# Substitutions in a minibinder against a Fur family regulator

The starting design was a 77-residue helical minibinder that lay with its first and third helices against a Fur family transcriptional regulator from Actinomycetes. All structures and binding outcomes described here were computed, not measured.

Target sequence: MRMTPQRQLVLDALLELEHATPEQVCQRVQRSTPSVNITTVYRTLELLETLGIVRHTHLGHGAPNYSVHEHGHVHLVCHRCGAVIEAPCEVMAELSGTLRDRHGFALDVSHLALSGTCRNCSGAAT

Starting design: HESREERRERVREEFFLRMMIARHRGLPGEPAVRPFFPELTEAEFRQLEREFRAWMRYMRRFRRREHRRYHGGDAAR

The two are predicted to dock like this:
């Protein structure tokens, strides 16, 4: 598979957005290159994921969010606003140890997303 | 079963993608990228770096052409 301008544009957009749905990536790319359509964006994101360059996470009932795969981080996803916070995987060390020791389970922290409520949404009048 | 040519193309594409990530993050390209390719010889690594620089020159021209096309609304002509 050869590198193409469209693949670079999609990756650049995702890096700038940090976390994005395919529609958000498409809107960003189209600001400079209107000929790139949503189908091209989906195909590119799928290819990048197959290569291990990007991953997607689910945001409850929303569209999947893509990000560049960050070795050594976990994703904290806000239910309320969809914000994604990246934490070092060391925050999971005690849990990982417990799962291994008590349940024989090897937690894969590189594929982990944790749902919760971010600081901004927790400070709101809910 | 992957042919030698298919493997070379896959490695080249991944190399370019990881170089672009390193540049975006402000990291020096070779130290940030080399750990992902321990099987490459020094000569192979340098060749991919040359190809990446040529690719980046091509992308700068591509972006200028797209900008000119998109900016066609009030060209003075």
């Amino acid at each position: 598979m050869r590198m193409t301008p469209q693949r670079q544009l999609v990756l650049d957009a995702l890096l700038e957005l940090e976390h994005a749905t395919p529609e958000q990536v498409c809107q960003r790319v189209q600001r400079s290159t209107p000929s790139v359509n949503i189908t091209t964006v989906y195909r590119t994101l799928e290819l990048l994921e197959t290569l291990g360059i990007v991953r997607h996470t689910h945001l409850g009932h929303g569209a999947p969010n893509y990000s560049v795969h960050e070795h050594g981080h976990v994703h904290l996803v806000c239910h309320r606003c969809g914000a994604v916070i990246e934490a070092p995987c060391e925050v999971m060390a005690e849990l990982s140890g417990t799962l291994r020791d008590r349940h024989g389970f090897a937690l894969d922290v590189s594929h982990l997303a944790l749902s919760g409520t971010c600081r901004n949404c927790s400070g709101a009048a809910t | 079963h992957e042919s030698r040519e298919e493997r070379r193309e896959r490695v080249r594409e991944e190399f370019f993608l990881r170089m672009m990530i390193a540049r975006h993050r402000g990291l020096p390209g070779e130290p940030a990228v080399r750990p992902f390719f321990p099987e490459l010889t020094e000569a192979e690594f340098r060749q991919l770096e040359r190809e990446f620089r040529a690719w980046m020159r091509y992308m700068r021209r591509f972006r200028r052409r797209e900008h000119r096309r998109y900016h066609g609304g009030d060209a003075a002509r």

On binder helix 1, Glu13, Phe16, Leu17 and Met20 gathered around target Met3, and Leu17 also reached a hydrophobic patch formed by target Leu11, Leu48 and Ile53. On helix 3, Trp55, Tyr58, Met59 and Phe62 surrounded target Pro5. Salt bridges joined binder Glu13, Arg25 and Arg63 to target Arg7, Glu70 and Asp12, respectively.

Each trial was built on and compared with the working design, the best one up to that point.

## Trial 1: W55M

W55M, in helix 3, was predicted to impair binding severely and was discarded. The tryptophan had rested against target Met3, Thr4 and Pro5 and hydrogen bonded to Gln8. With methionine, the binder could not be placed reliably on the target. Methionine has neither the broad ring nor its hydrogen bond donor, so the substitution probably removed an anchor.

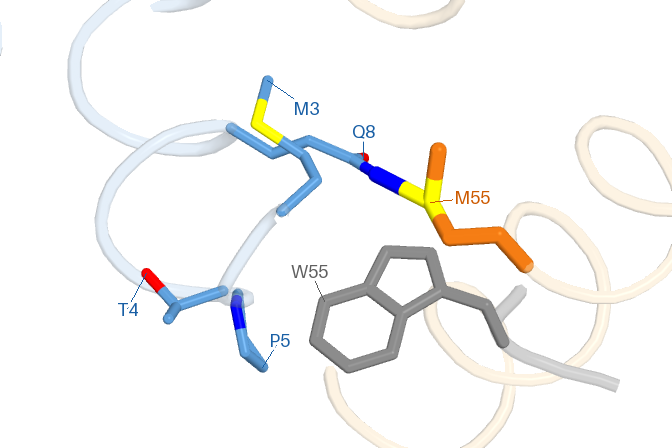
W55M beside target Met3, Thr4, Pro5 and Gln8, with the old side chain in gray, the new one in orange and target residues in blue. Here and below, any dashes link polar atoms that lie close in one sampled model; the text goes by what most predictions agree on, which may be fewer bonds.

## Trial 2: E66L

With E66L in helix 3, the modelled interaction got weaker, and Glu66 stayed. The glutamate had only grazed target Ser32 and Thr33, whereas leucine settled against Thr33. Closer contact did not help, perhaps because this polar stretch offers little to a hydrophobic side chain.

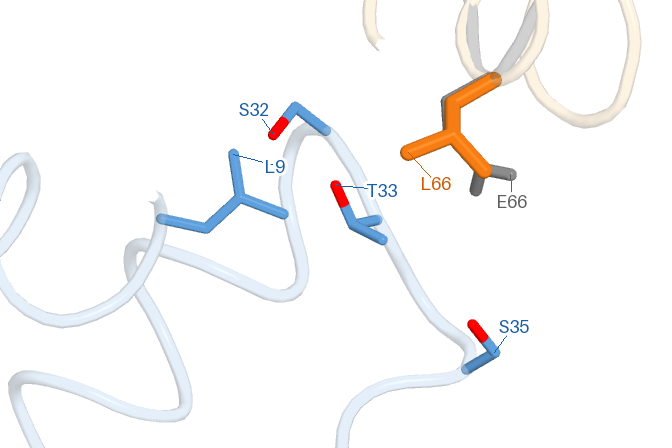
E66L with target Leu9, Ser32, Thr33 and Ser35.

## Trial 3: R18F

The helix 1 substitution R18F gave a poorer predicted binder and was dropped. Arginine had brushed target Gly52 and Ile53, but phenylalanine found no lasting partner. Binder Leu17 also lost contact with target Leu11, and binder Ile21 with target Val68, suggesting that the ring disturbed the neighboring hydrophobic fit.

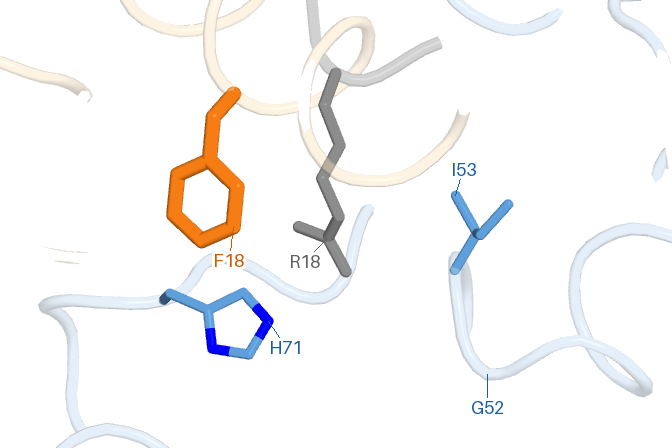
R18F with target Gly52, Ile53 and His71.

## Trial 4: R63H

R63H, in helix 3, left predicted binding about the same and was not adopted. The salt bridge to target Asp12 gave way to a glancing contact with Leu9, and binder His24 lost its hydrogen bond to the backbone of target Leu15. New contacts, from binder Phe36 to target His71 and binder Phe62 to target Leu9, may have offset these losses.

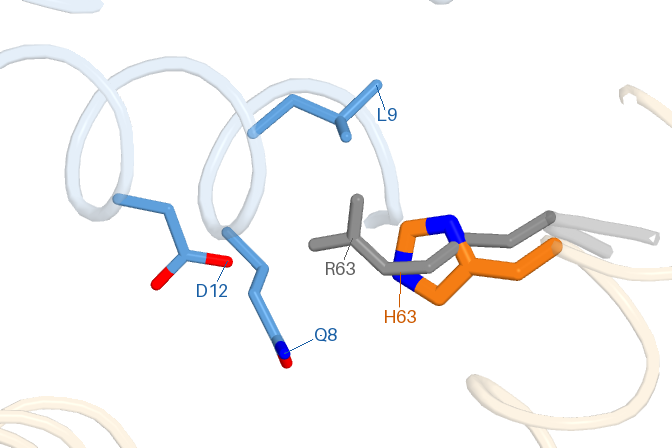
R63H with target Gln8, Leu9 and Asp12.

## Trial 5: L17E

The variant carrying L17E in helix 1 was expected to be a weaker binder, so Leu17 was retained. Glutamate kept leucine's contacts with target Met3, Leu11 and Ile53, lost Leu48, and formed a salt bridge with Arg7. The cost of taking a charge out of water and into a hydrophobic patch probably outweighed the new pairing.

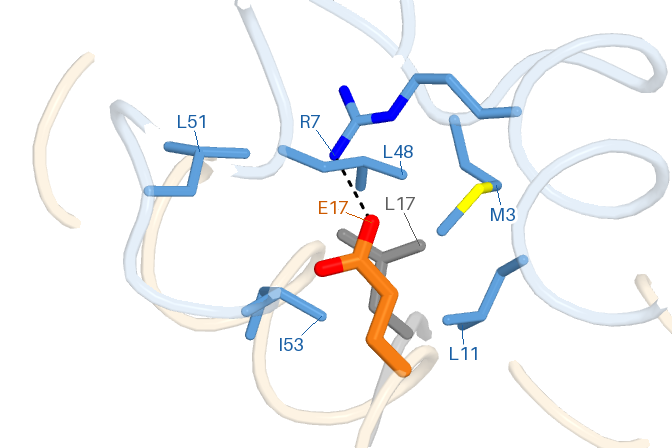
L17E with target Met3, Arg7, Leu11, Leu48 and Ile53.

## Trial 6: Y70T

The modelled interaction was essentially unchanged by Y70T, late in helix 3, and the working design kept Tyr70. Both side chains lay against target Pro34, so this contact apparently did not need an aromatic ring. The hydrogen bond from binder His24 to the backbone of target Leu15 again disappeared without evident cost.

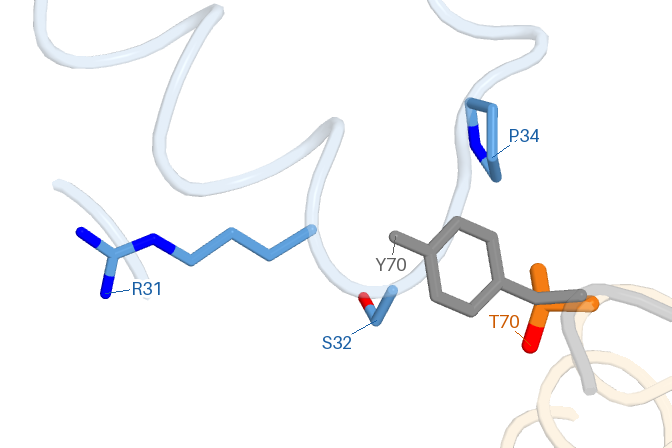
Y70T with target Arg31, Ser32 and Pro34.

## Trial 7: M20Y and W55Y

Together, M20Y in helix 1 and W55Y in helix 3 made a far poorer predicted binder, and neither was kept. Tyr20 gave up methionine's contacts with target Met3 and Leu11, stayed against Gln8 and hydrogen bonded to Asp12. Tyr55 preserved the hydrogen bond to target Gln8 but lost Met3, Thr4 and Pro5. Binder Leu17 also parted from target Leu11. The loss of so much nonpolar contact is a plausible cause, although the effects of the two substitutions could not be separated.

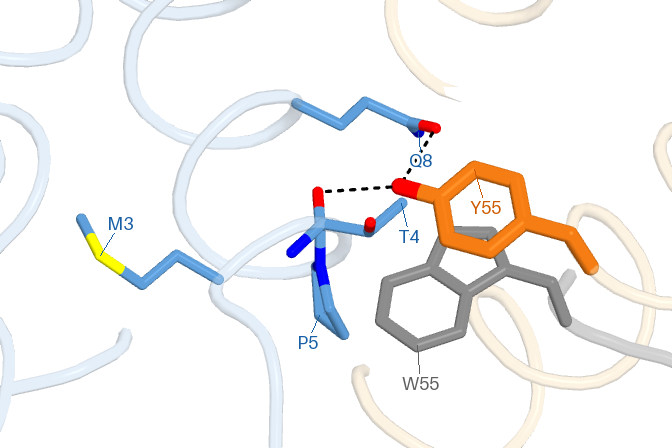
W55Y with target Met3, Thr4, Pro5 and Gln8.

## Trial 8: E9I and L17R

E9I and L17R, both in helix 1, were predicted to impair binding and were set aside. Position 9 merely traded a faint contact with target Met1 for one with Arg2. Of leucine's partners, Arg17 retained only target Ile53. The binder shifted: helix 3 gained contacts with target Gln8, Leu9 and Ser35, while binder Glu13 lost its salt bridge and binder Phe16 and Met20 left target Met3. As with L17E, a charge seems ill suited to the hydrophobic patch, though E9I may have contributed.

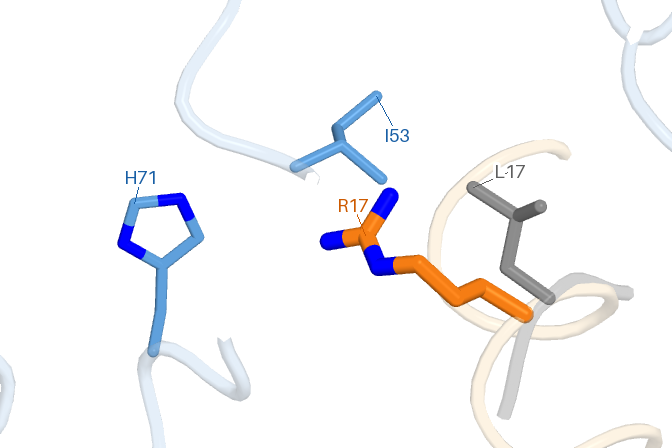
L17R with target Ile53 and His71, with the old binder superimposed on the new pose.

## Trial 9: E9K

E9K reversed a charge early in helix 1, and the modelled interaction got weaker. Glutamate and lysine each only skimmed target Met1, so the contacts did not explain the result. Glu9 remained in the working design.

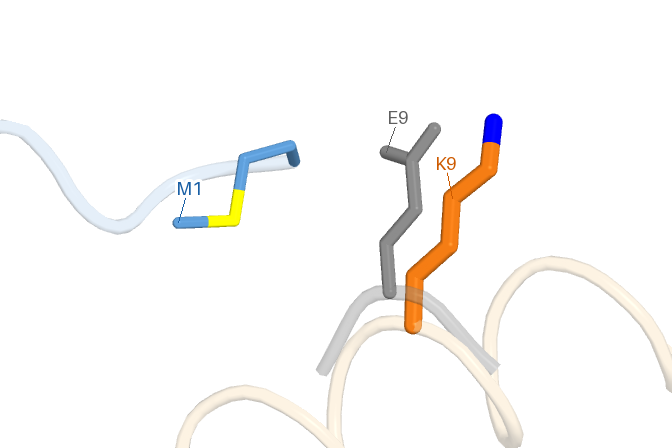
E9K with target Met1.

## Trial 10: E13Q and F62I

A design combining E13Q in helix 1 with F62I in helix 3 was expected to be a weaker binder and was not carried forward. Gln13 replaced the salt bridge to target Arg7 with a hydrogen bond and added others to the backbone of Met1 and Met3. Ile62 scarcely reached target Pro5, against which phenylalanine had rested. Either the altered polar contacts or the looser cover over the proline could have been responsible.

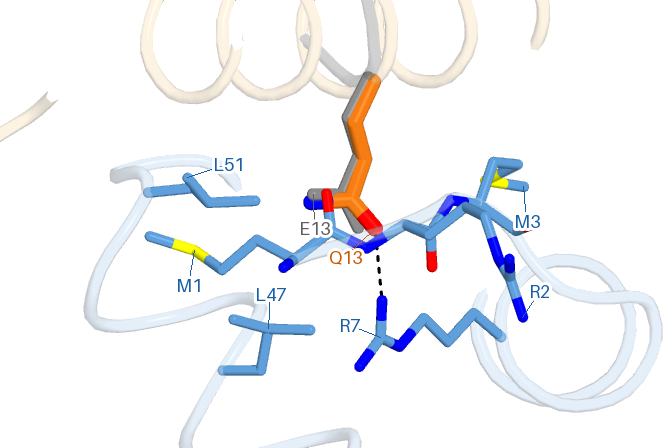
E13Q with target Met1, Arg2, Met3 and Arg7.

## Trial 11: I21W and R25I

The helix 1 pair I21W and R25I yielded a poorer predicted binder and was rejected. Ile21 had contacted target Leu15 and Val68, whereas tryptophan lay against Ile53 and His71. Ile25 also met target His71 but could not replace arginine's salt bridge to Glu70. Binder Leu17 lost target Leu11 and Ile53 and picked up Leu51. The bulky ring may have unseated the helix, but the missing salt bridge is also a candidate.

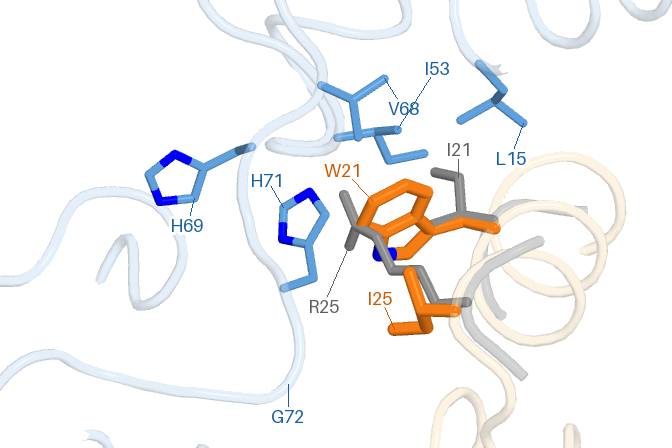
I21W and R25I with target Leu15, Ile53, Val68 and His71, with the old binder superimposed on the new pose.

## Trial 12: M56Q

M56Q, in helix 3, was predicted to improve binding and entered the working design. Methionine had made only marginal contact with target Gln8, while glutamine hydrogen bonded to it. An amide can both donate and accept hydrogen bonds, which may have made it a better partner for Gln8 in this design.

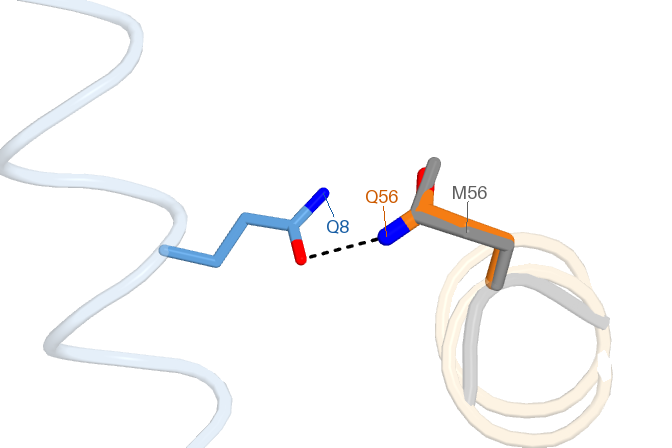
M56Q with target Gln8, with the old binder superimposed on the new pose.

## Trial 13: W55Y and R63F

With W55Y and R63F in helix 3, the modelled interaction got weaker, and both were discarded. Tyr55 held on to target Met3 and the hydrogen bond to Gln8, and reached Met1, but lost Thr4 and Pro5. Phe63 exchanged the salt bridge to target Asp12 for contact with Gln8 and Leu9, and binder Gln56 lost its hydrogen bond. Neither substitution was tested alone, but Tyr55 had also missed target Pro5 in trial 7, suggesting that its smaller ring cannot span the same surface as tryptophan.

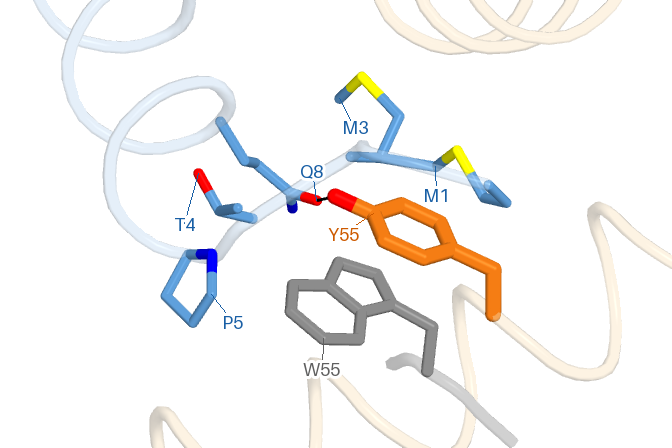
W55Y with target Met1, Met3, Thr4, Pro5 and Gln8.

## Trial 14: M20N and P31E

M20N in helix 1 and P31E in helix 2 produced a better predicted binder, and both joined the working design. Asn20 gave up methionine's contacts with target Met3 and Leu11, remained against Gln8 and hydrogen bonded to Asp12. Binder Glu9 also gained a salt bridge to target Arg2.

Tyr20 had made similar contacts in trial 7, so any advantage of asparagine may lie in its compactness, or in having Trp55 still in place. Position 31 had no stable contact with the target before or after, but replacing a proline could affect the binder's own fold, so the gain belonged to the pair.

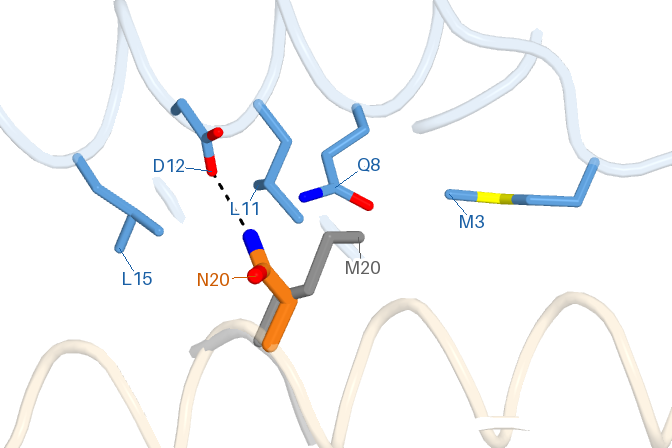
M20N with target Met3, Gln8, Leu11 and Asp12.

## Trial 15: E13M

The variant with E13M in helix 1 was expected to be a stronger binder and became the working design. Glutamate had been contacting target Met3 and Leu51 and forming a salt bridge with Arg7. Methionine lay among target Met1, Arg2, Met3, Arg7 and Leu47. Binder Arg10 gained contact with target Met1, and binder Glu14 with target Leu51, although binder Glu9 lost its salt bridge. A flexible nonpolar chain can fit against both hydrophobic residues and the carbon stems of arginines, which was probably worth more here than the charge pairs.

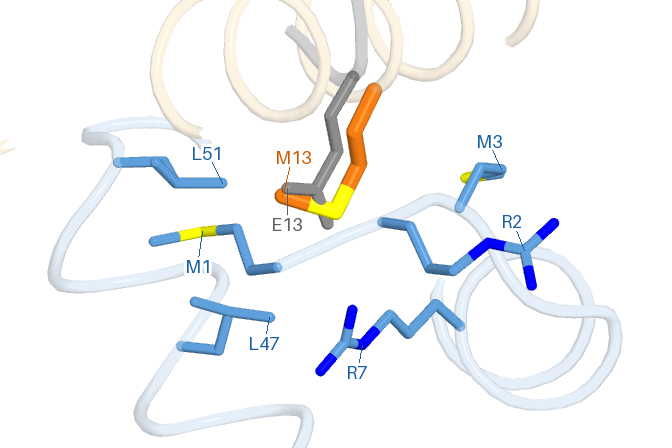
E13M with target Met1, Arg2, Met3, Arg7, Leu47 and Leu51.

## Trial 16: F36Q

F36Q, in helix 2, made no appreciable difference to predicted binding and was not taken up. Phenylalanine had leaned on target His71, whereas glutamine made no persistent contact. That interaction therefore seemed to contribute little.

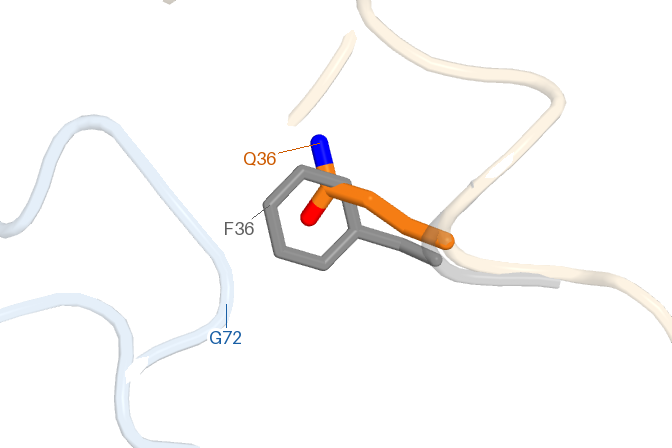
F36Q with target Gly72, with the old binder superimposed on the new pose.

## Trial 17: Q56M

Q56M restored the original helix 3 residue and gave a comparable predicted binder, so Gln56 stayed. The hydrogen bond to target Gln8 was reduced to a light touch, and binder Asn20 no longer rested against that residue. The advantage seen in trial 12 thus appeared to depend on context, and the intervening substitutions may have made the bond dispensable.

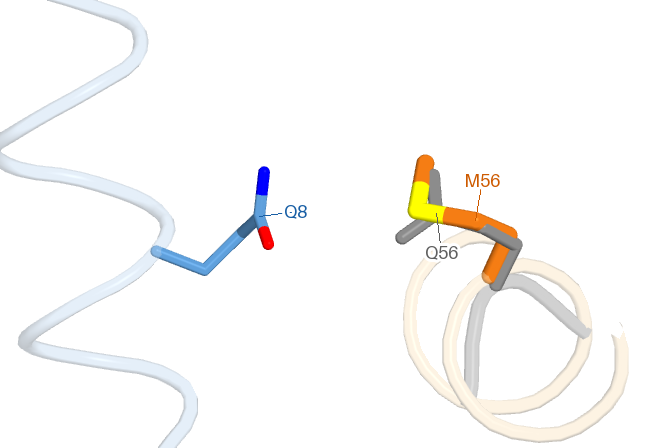
Q56M with target Gln8.

## Trial 18: R10M

After R10M in helix 1, the modelled interaction was about as strong as before, and Arg10 was retained. Arginine had lain against target Met1 and Leu51, while methionine only grazed these and Leu47. Binder Glu14 lost contact with target Leu51, but binder Arg18 gained a hydrogen bond to that residue's backbone, possibly compensating.

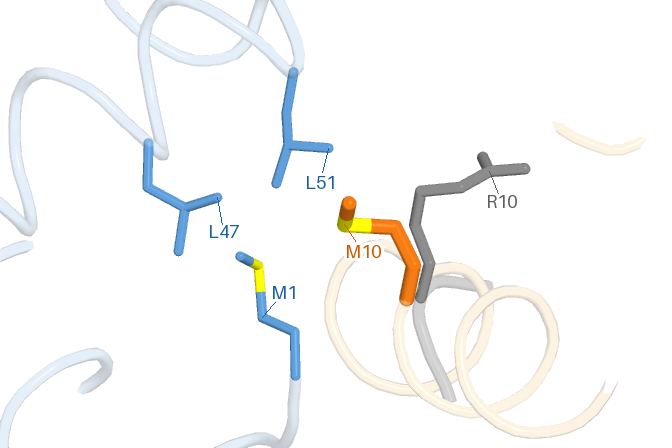
R10M with target Met1, Leu47 and Leu51.

## The final design

The best design overall came from trial 15 and carried E13M, M20N, P31E and M56Q. It was a far better predicted binder than the starting design, and its interface was modelled with confidence. In this complex, binder Asn20, Trp55 and Gln56 all hydrogen bonded to target Gln8, and the earlier bond from Asn20 to target Asp12 was no longer seen.

Final design: HESREERRERVRMEFFLRMNIARHRGLPGEEAVRPFFPELTEAEFRQLEREFRAWQRYMRRFRRREHRRYHGGDAAR

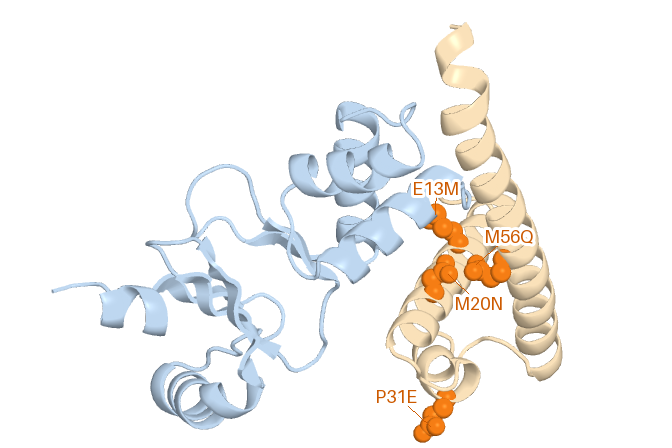
The whole final complex, with the target in pale blue, the binder in pale orange and the side chains that differ from the start as orange spheres.

## What this target wants from a binder

The predictions favor nonpolar cover over the target's N-terminal segment and the adjoining hydrophobic patch. The clearest preferences on the binder are tryptophan at 55, spanning target Met3 to Pro5 while bonding to Gln8; leucine at 17, against target Met3, Leu11, Leu48 and Ile53; and methionine over glutamate at 13. Binder Ile21, Arg25 and Phe62 also look worth keeping, although they were changed only in paired substitutions.

Around target Gln8, the predictions lean toward amides at binder positions 20 and 56, with the cautions that Asn20 was tested only alongside Glu31 and that Gln56 later proved replaceable. Binder positions 10, 36, 63 and 70 each tolerated a substitution without gain.

The predictions argue against a smaller residue at binder position 55, a charge at 17, lysine at 9, and hydrophobic replacements at the peripheral positions 18 and 66. Where this target is nonpolar, they favor a well-fitting hydrophobic side chain even when a charged one could form a salt bridge.